# Changes to a minibinder against an Opitutae tRNA methyltransferase

The target was tRNA (guanine-N(7)-)-methyltransferase from Opitutae, possibly one domain of it.

Target sequence: MANDPTITTAEETPGPREARFASMAAARLQELAETTQNLFLGMETCVLEIGCGHGHLLTAYAAAHPEKTCIGIDIIADRITRANRKKNRARLANVHFINTSAENFFALFPSQISVSELFIFFPDPWPKRRHHKNRLMQAEFLSKLSRWVTSSSRLYFRTDFTPYYDDTKAALSGHANWDVIPEGAEPWPFEHETVFQARAPSYQSLIARPKQPTTTPPTTRAQ

Starting binder sequence: MKKSGWVKLESPSKKYELYERKNGNYALLIKKKKDKALVIIFNKDGKVLAAAILNEDDFSPEAIEKILEEKLGVKLSEMKSSEAAKEIDKVLKR

Backbone model:
């Protein structure tokens, strides 16, 4: 297949912004794909933290649970750099920190891997109503998660912004695939003070689990 | 991939091939082991739209067709490149 007439001219001058951006995005996606495809090989289950920051929580969790494979993701590269230093100093082999958006992570995440525990602590609350579409905890995201959870999976959510807590609890309680576990009915899985947690005057936590369907619908797998 | 509506872009790395479609989507082809490649379709914002592993020897419009068949439920037969490009355009417009 011939495809070369558009390429030669762009090399000799400052390229179009689109071509330069596409090349940068491709390099980042190639790195993400290389990292994740190697990591996912042979993996059956994992613990996932979205917005892992500097890795304080997940390194402590991984150290306490050496039998679990833990993955932390964050969109901020400097945070992942610090998280990896923490992992390396602790000599932990069962925790992996990846610089990625959740959207791109899940686009490359095989459907045969289950998430046993999902941690979402202190995500950006986007307090203005016009920005609520930027929140992670929305019905669309919760529906997508159903592809990677089993009846024993748990979602752990914590925030210091009460309106976001209320909206998240309502979204989960009204969701076709999720139940909110009543307060106090199950223990919180792990307490480790983080910078955000130490600075918050108060915070609210919830636990959710996938609903038990009366008939299991066919699952569409991404591969 | 010019016949399929994909135009190959120059890449600063030999680790991948990069293609552009007129509608602003891109295809990233990453060779893995012999006869396998990972194909990632992404948009202008760097958001992944689809990804699949190919069992083909070659990077071609047929590779994109396979991804589209698996992700979008459209049956594509092995085709000449010009015919494949038309079918890909139909699927992408849905």
């Amino acid at each position: 297949m011939a495809n070369d007439p558009t390429i030669t001219t762009a090399e000799e001058t400052p390229g179009p912004r689109e071509a330069r951006f596409a090349s940068m995005a491709a390099a980042r996606l190639q790195e993400l794909a290389e990292t994740t495809q190697n990591l996912f090989l042979g993996m059956e289950t994992c613990v996932l933290e979205i917005g892992c920051g500097h890795g304080h929580l997940l390194t402590a969790y991984a150290a306490a649970h050496p039998e679990k494979t833990c993955i932390g993701i964050d969109i901020i590269a400097d945070r992942i750099t610090r998280a990896n230093r923490k992992k390396n100093r602790a000599r932990l082999a069962n925790v992996h920190f990846i610089n990625t958006s959740a959207e791109n992570f899940f686009a490359l995440f095989p459907s045969q891997i289950s998430v046993s525990e999902l941690f979402i602590f202190f995500p950006d609350p986007w307090p203005k109503r016009r920005h609520h579409k930027n929140r992670l905890m929305q019905a669309e995201f919760l529906s997508k998660l159903s592809r990677w959870v089993t009846s024993s999976s748990r979602l752990y959510f914590r925030t210091d912004f009460t309106p976001y807590y209320d909206d998240t609890k309502a979204a989960l309680s009204g969701h076709a695939n999720w139940d909110v576990i009543p307060e106090g009915a199950e223990p919180w899985p792990f307490e480790h003070e983080t910078v955000f947690q130490a600075r918050a005057p108060s915070y609210q936590s919830l636990i959710a689990r996938p609903k038990q369907p009366t008939t299991t619908p066919p699952t569409t797998r991404a591969q | 991939m010019k016949k399929s509506g994909w135009v190959k872009l120059e890449s600063p790395s030999k680790k991948y091939e990069l293609y552009e479609r007129k509608n602003g989507n891109y295809a990233l082809l990453i060779k893995k082991k012999k006869d396998k490649a990972l194909v990632i379709i992404f948009n202008k914002d760097g958001k992944v739209l689809a990804a699949a592993i190919l069992n083909e020897d070659d990077f071609s419009p047929e590779a994109i067709e396979k991804i589209l068949e698996e992700k979008l439920g459209v049956k594509l037969s092995e085709m000449k490149s010009s015919e494949a490009a038309k079918e890909i355009d139909k699927v992408l417009k849905r």

All structures and effects described here were computed, not measured experimentally.

## 1. Mutant L18Q

Binder L18, on the first strand, lay against target A22 and A26. The change to glutamine greatly lowered predicted affinity, and no reliable binding pose emerged. These helical alanines offer small nonpolar surfaces, so a polar amide probably lost its water there without finding a hydrogen-bond partner. The starting design was kept.

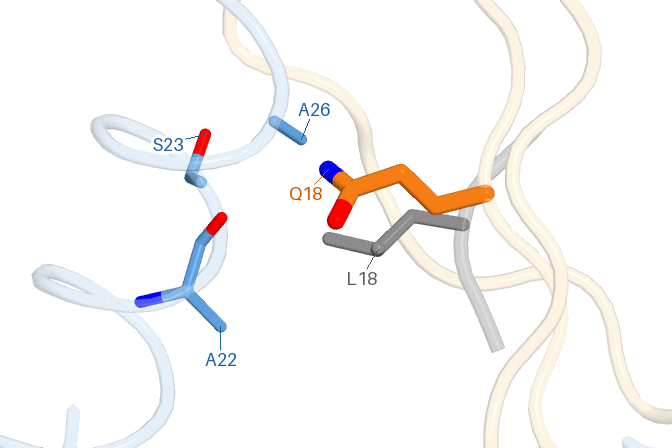
L18Q overlaid on the earlier design's pose near target A22, S23 and A26, with the old side chain gray, the new one orange and target residues blue. Only one of the repeated predictions is pictured each time, with dashes for its possible hydrogen bonds; the discussion ignores those that don't recur across predictions.

## 2. Mutant E20Q

Binder E20, also on the first strand, sat near the like charge of target E18. The glutamine variant roughly matched the best design so far in predicted affinity and was not retained.

Q20 only grazed target P14 and E18. In a shifted pose, binder Y26 and K32 gained hydrogen bonds to target E18 and Q37, respectively, while binder L18 left target A22. Removing the like charge was apparently not enough for a net gain.

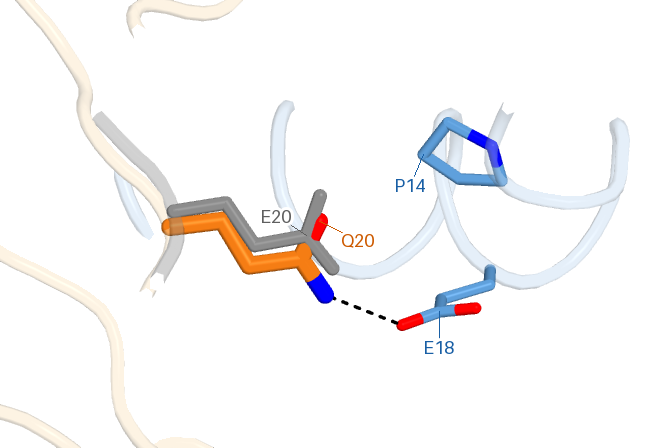
E20Q with target P14 and E18.

## 3. Mutant I40L

Binder I40, on the third strand, rested against target L108. With the best design so far as the baseline, leucine left predicted affinity about level, and I40 stayed.

L40 kept the contact, suggesting that either aliphatic shape suits this spot. The pose moved, bringing binder E20 against target P14 and binder K22 into a salt bridge with target E12, without overall benefit.

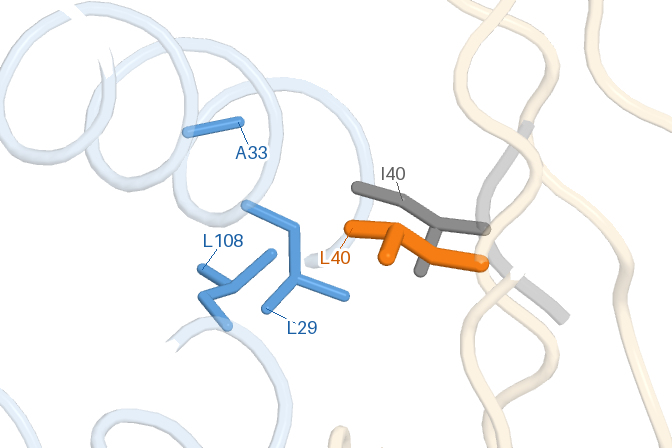
I40L with target L29, A33 and L108.

## 4. Mutant K3E/S82E

Binder K3, in the N-terminal loop, and S82, in the second helix, had no stable contact with the target. With both changed to glutamate, the binder was predicted to be an essentially unchanged partner. Neither new side chain engaged the target, which probably explains why the added negative charge mattered little. The pair was not kept.

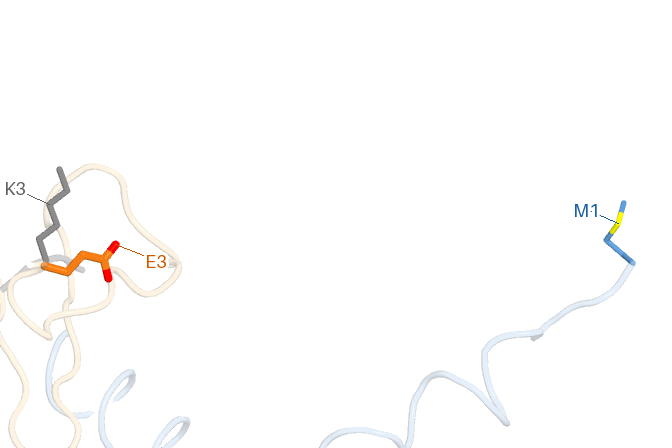
K3E with target M1.

## 5. Mutant V7I/E10L

Binder loop residues V7 and E10 both lacked lasting target contacts. Changing them to isoleucine and leucine sharply lowered predicted affinity and left no dependable pose. The original contacts do not explain this. Added hydrophobicity may have disturbed the loop, but the effects of the two changes could not be separated. Both were discarded.

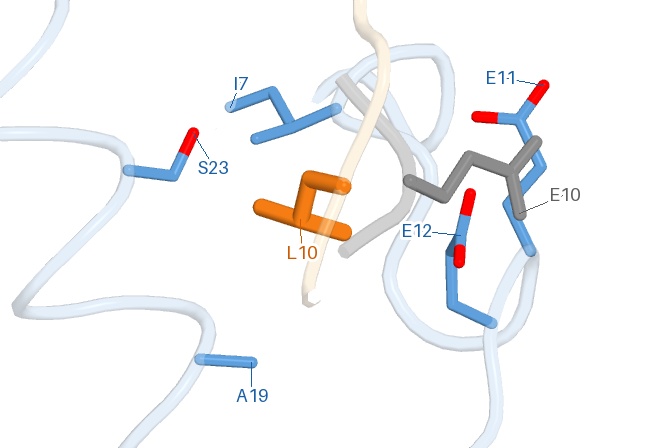
E10L with target I7, E11, E12, A19 and S23.

## 6. Mutant W6T

Binder W6 lay in the N-terminal loop without consistently touching the target. The threonine variant had about the same predicted affinity as the best design so far. Although the pose shifted, T6 also made no lasting contact, so the large aromatic ring appeared dispensable for binding. The change was not adopted.

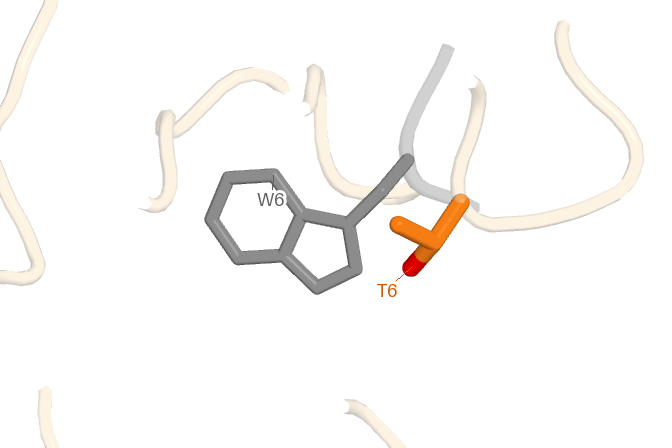
W6T, with the old binder overlaid on the new pose and no target residue near enough to draw.

## 7. Mutant V7A/E10Q

The noncontacting binder residues V7 and E10 were changed to alanine and glutamine. Predicted affinity remained near that of the best design so far, which was kept.

Neither new residue engaged the target, and binder L18 lost its contact with target A22. Set beside mutant 5, this suggested that the loop's tolerance depended on the particular replacements.

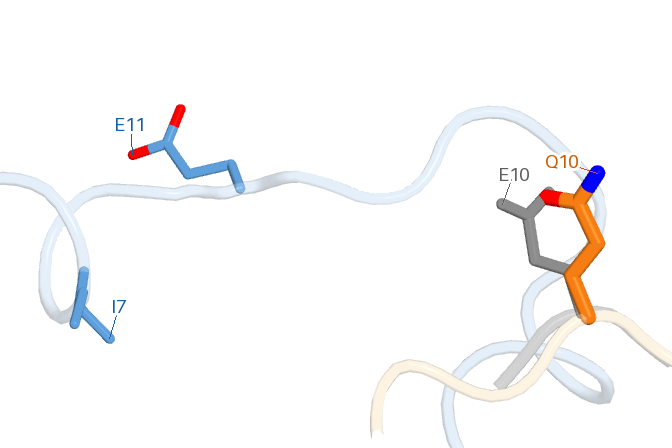
E10Q with target I7 and E11.

## 8. Mutant K2N

Binder K2, near the N terminus, made no persistent target contact. With asparagine in its place, the binder was expected to hold the target about as tightly as before. N2 likewise stayed out of the interface, so the lysine's charge probably contributed little. K2 was retained.

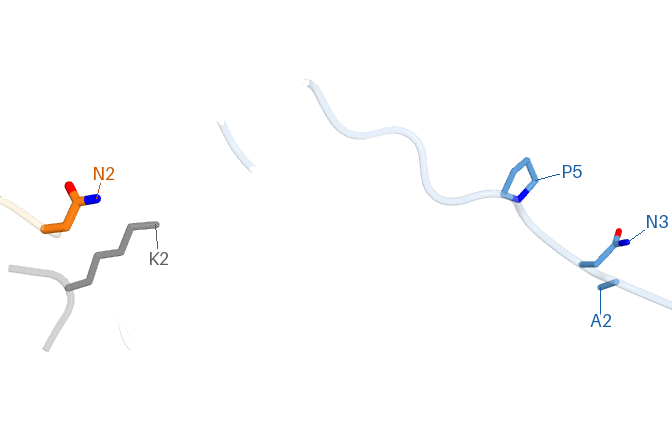
K2N with target A2, N3 and P5.

## 9. Mutant K8L/E10D/Y19L

Binder K8 and E10 in the loop, and Y19 on the first strand, had no regular target contacts. Together, the three changes greatly reduced predicted affinity and were dropped.

D10 brushed target S23, while neither leucine engaged the target. The pose shifted, and binder K15 lost its contact with target Q30. The changes may have acted indirectly, by altering how the binder presented its first strand and neighboring loop, but none could be singled out.

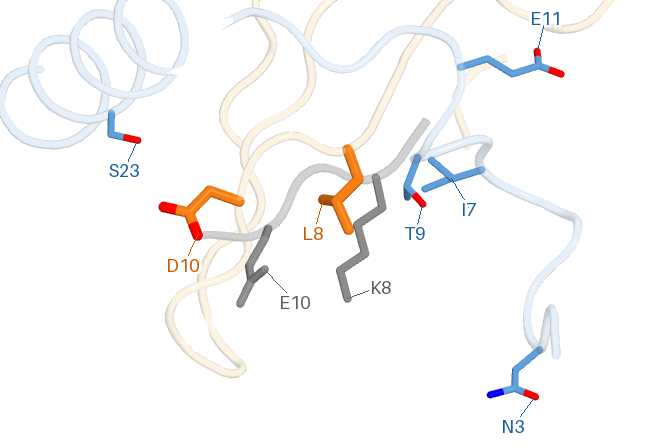
E10D and K8L with target N3, I7, T9, E11 and S23.

## 10. Mutant K8I/K47L/I53Y

Binder K8 had no stable target contact, loop residue K47 lightly touched target E103 and N104, and I53, on the fourth strand, grazed target Q37. The triple variant's predicted affinity fell far below that of the best design so far, and it was set aside.

I8 stayed out of contact, L47 lay against target E103, and Y53 hydrogen-bonded to target Q37. Binder E10 gained a hydrogen bond to target S23, but binder K15 again left target Q30. Replacing a positive charge with hydrocarbon beside a glutamate may have been costly. This mutant also shared a hydrophobic residue at binder position 8 with mutant 9, although neither isolated that change.

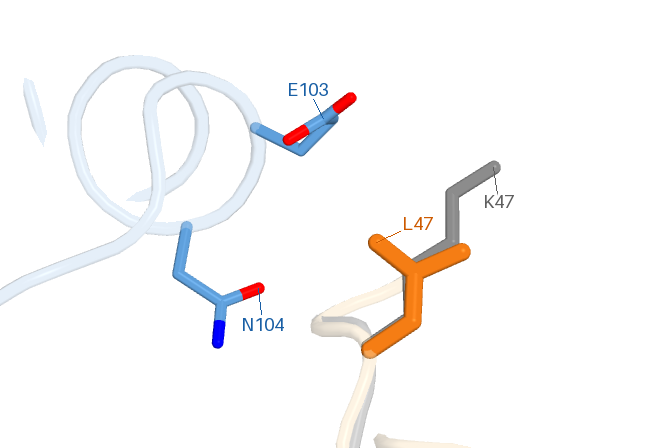
K47L with target E103 and N104.

## 11. Mutant E10R

Binder E10, which did not steadily touch the target, was changed to the oppositely charged arginine. Against the best design so far, predicted affinity was about equal, and E10 stayed.

The pose moved, and R10 made only glancing contact with target E11. Opposite charges on exposed loops often gain little from proximity, which may have been the case here.

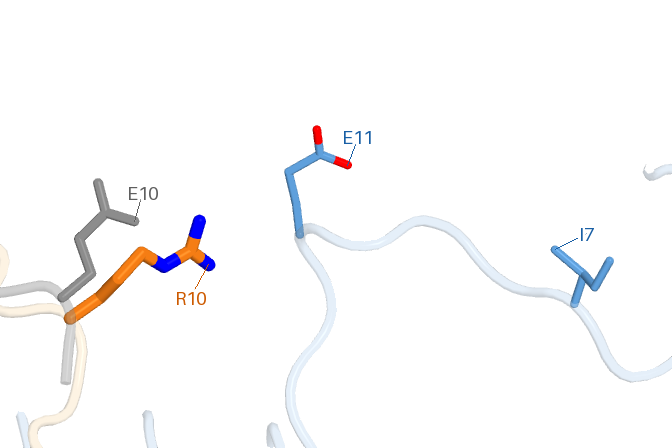
E10R with target I7 and E11.

## 12. Mutant V48I

Binder loop residue V48 sat against target L29, N104 and A107, and its backbone hydrogen-bonded to N104. With isoleucine here, the binder was predicted to be a tighter partner, and this mutant became the best design so far.

I48 preserved those interactions and also reached target L108. Isoleucine keeps valine's β-branch while adding a carbon, so it probably filled more of this largely nonpolar patch without displacing the backbone.

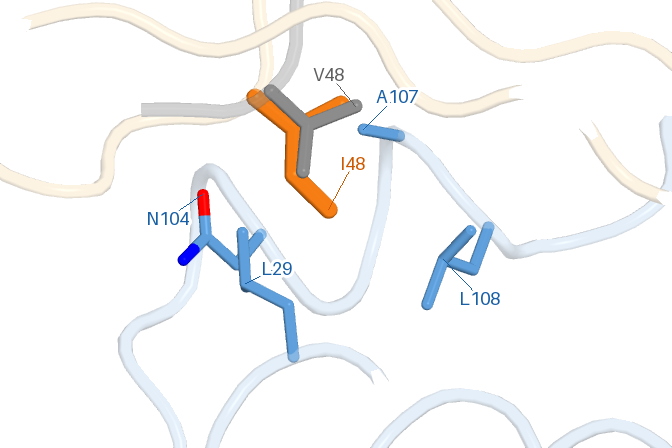
V48I with target L29, N104, A107 and L108.

## 13. Mutant Y26F/L28G

On the binder's second strand, Y26 contacted target A22, and L28 lay across target A26, L29 and Q30. The change to phenylalanine and glycine caused a large drop in predicted affinity, with no credible pose, and was not kept.

L28G was the likelier cause, since glycine removes a central hydrophobic side chain and tends to destabilize strands. Y26F removed only a hydroxyl, but its share could not be determined.

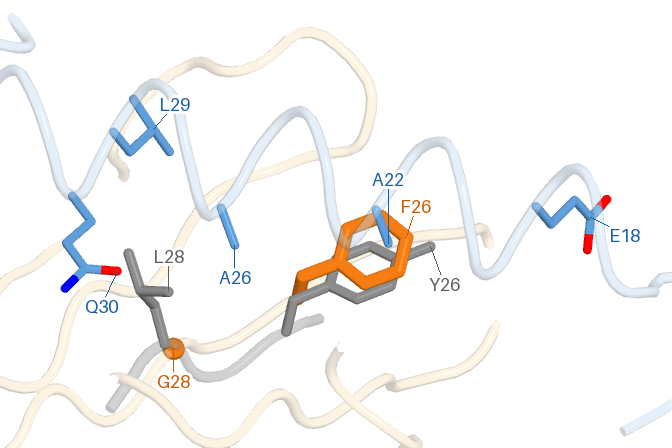
Y26F and L28G with target E18, A22, A26, L29 and Q30.

## 14. Mutant I48A/R94M

Binder I48 contacted target L29, N104, A107 and L108, whereas the C-terminal R94 had no stable contact. The double variant had lower predicted affinity than the best design so far, so I48 and R94 remained.

A48 still touched target N104 and kept its backbone hydrogen bond, but lost the rest of the patch. Binder G46 lost its own backbone bond to N104, while binder K47 settled against target E103. M94 stayed out of contact. The smaller side chain at position 48 was the probable cause, consistent with the gain from valine to isoleucine.

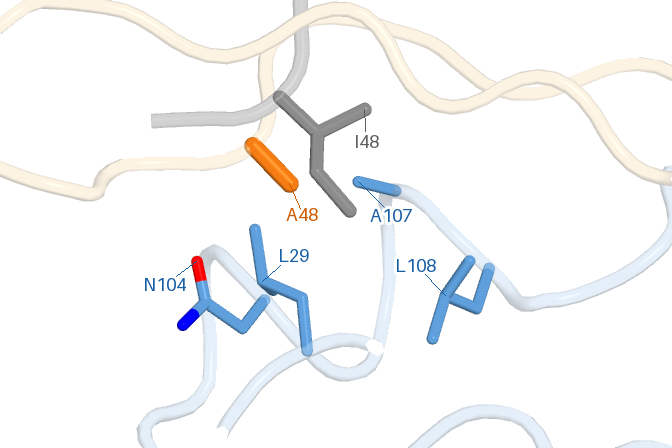
I48A with target L29, N104, A107 and L108.

## 15. Mutant E20F/L92Q

Binder E20 sat near the negatively charged target E18, and L92, in the second helix, did not engage the target. The two changes raised predicted affinity over the best design so far, and both were carried forward.

F20 lay against target loop residues E12, T13 and P14, while Q92 made no lasting contact. In the shifted pose, binder L9 and Y26 also met target P14, Y26 hydrogen-bonded to target E18, and binder P12 left target S23. E20Q had removed the same charge and produced the same Y26 bond without benefit. The added nonpolar surface around the proline was therefore the likelier explanation, although a contribution from L92Q could not be excluded.

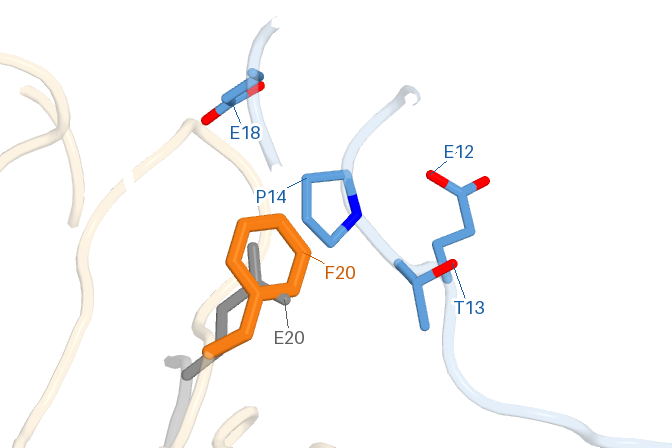
E20F with target E12, T13, P14 and E18.

## 16. Mutant I53L

Binder I53 made only marginal contact with target Q37. With leucine substituted, the binder was modelled as an equally tight partner, within a small margin. L53 had no stable target contact, suggesting that the original touch contributed little. I53 was retained.

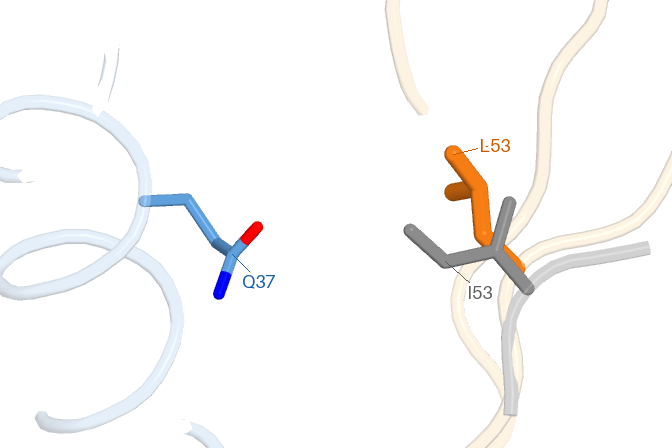
I53L with target Q37.

## 17. Mutant K32R/A52L/I67T

In the best design so far, binder K32, on the second strand, hydrogen-bonded to target Q37. Binder A52, on the fourth strand, and I67, in the first helix, had no sustained target contact. The three changes together increased predicted affinity, and all were kept.

R32 lay against target Q37 in place of the hydrogen bond, and binder K22 gained contact with target E11. L52 and T67 remained outside the interface. Arginine's broad guanidinium group may have covered the glutamine better, or the other changes may have adjusted the binder's fold. The contacts did not settle which.

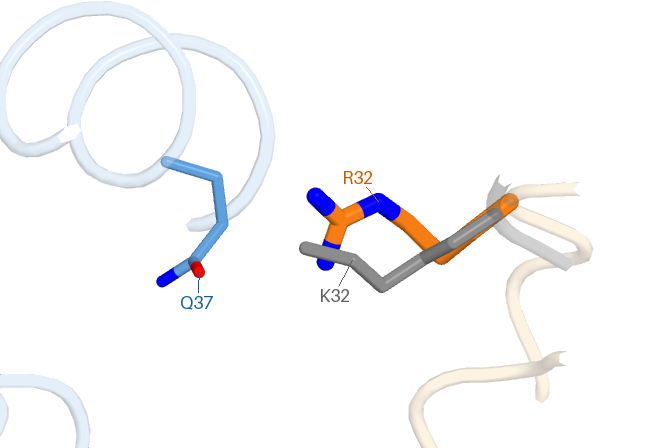
K32R with target Q37.

## Final design and target preferences

Mutant 17 was the best design overall, carrying E20F, K32R, V48I, A52L, I67T and L92Q. It had a confidently modelled interface and far higher predicted affinity than the starting design.

Final binder sequence: MKKSGWVKLESPSKKYELYFRKNGNYALLIKRKKDKALVIIFNKDGKILAALILNEDDFSPEAIEKTLEEKLGVKLSEMKSSEAAKEIDKVQKR

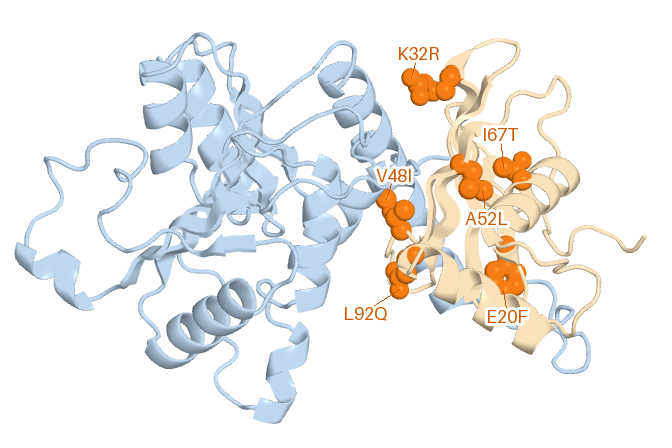
The final complex, with the target pale blue, the binder pale orange and side chains that differ from the start shown as orange spheres.

The predictions favored nonpolar and aromatic side chains along the target helix bearing A22, A26, L29 and Q30. Binder Y16, L18, Y26, L28, I30 and F42 covered this surface, with K15 also against Q30. At the neighboring patch around target A107 and L108, isoleucine was preferred to valine at binder position 48, and isoleucine or leucine served at position 40. The backbones of binder G46 and I48 supplied hydrogen bonds to target N104.

Near the target's N-terminal loop, the favored design placed binder F20 and L9 against P14. Polar contacts completed the interface: binder Y26 hydrogen-bonded to target E18, binder K22 formed a salt bridge with target E11, and binder R32 rested on target Q37. Support for F20 and R32 came only from combined changes.

The predictions argued against glutamine at binder position 18 and, less directly, against stripping back the side chains at 28 or 48. Hydrophobic replacements for binder K8 or E10 appeared only in strongly disfavored combinations and warranted caution. Charge changes at the periphery offered little alone, and new hydrogen bonds did not reliably help. The clearest predicted gain came from filling a nonpolar patch while preserving the backbone hydrogen bonds beside it.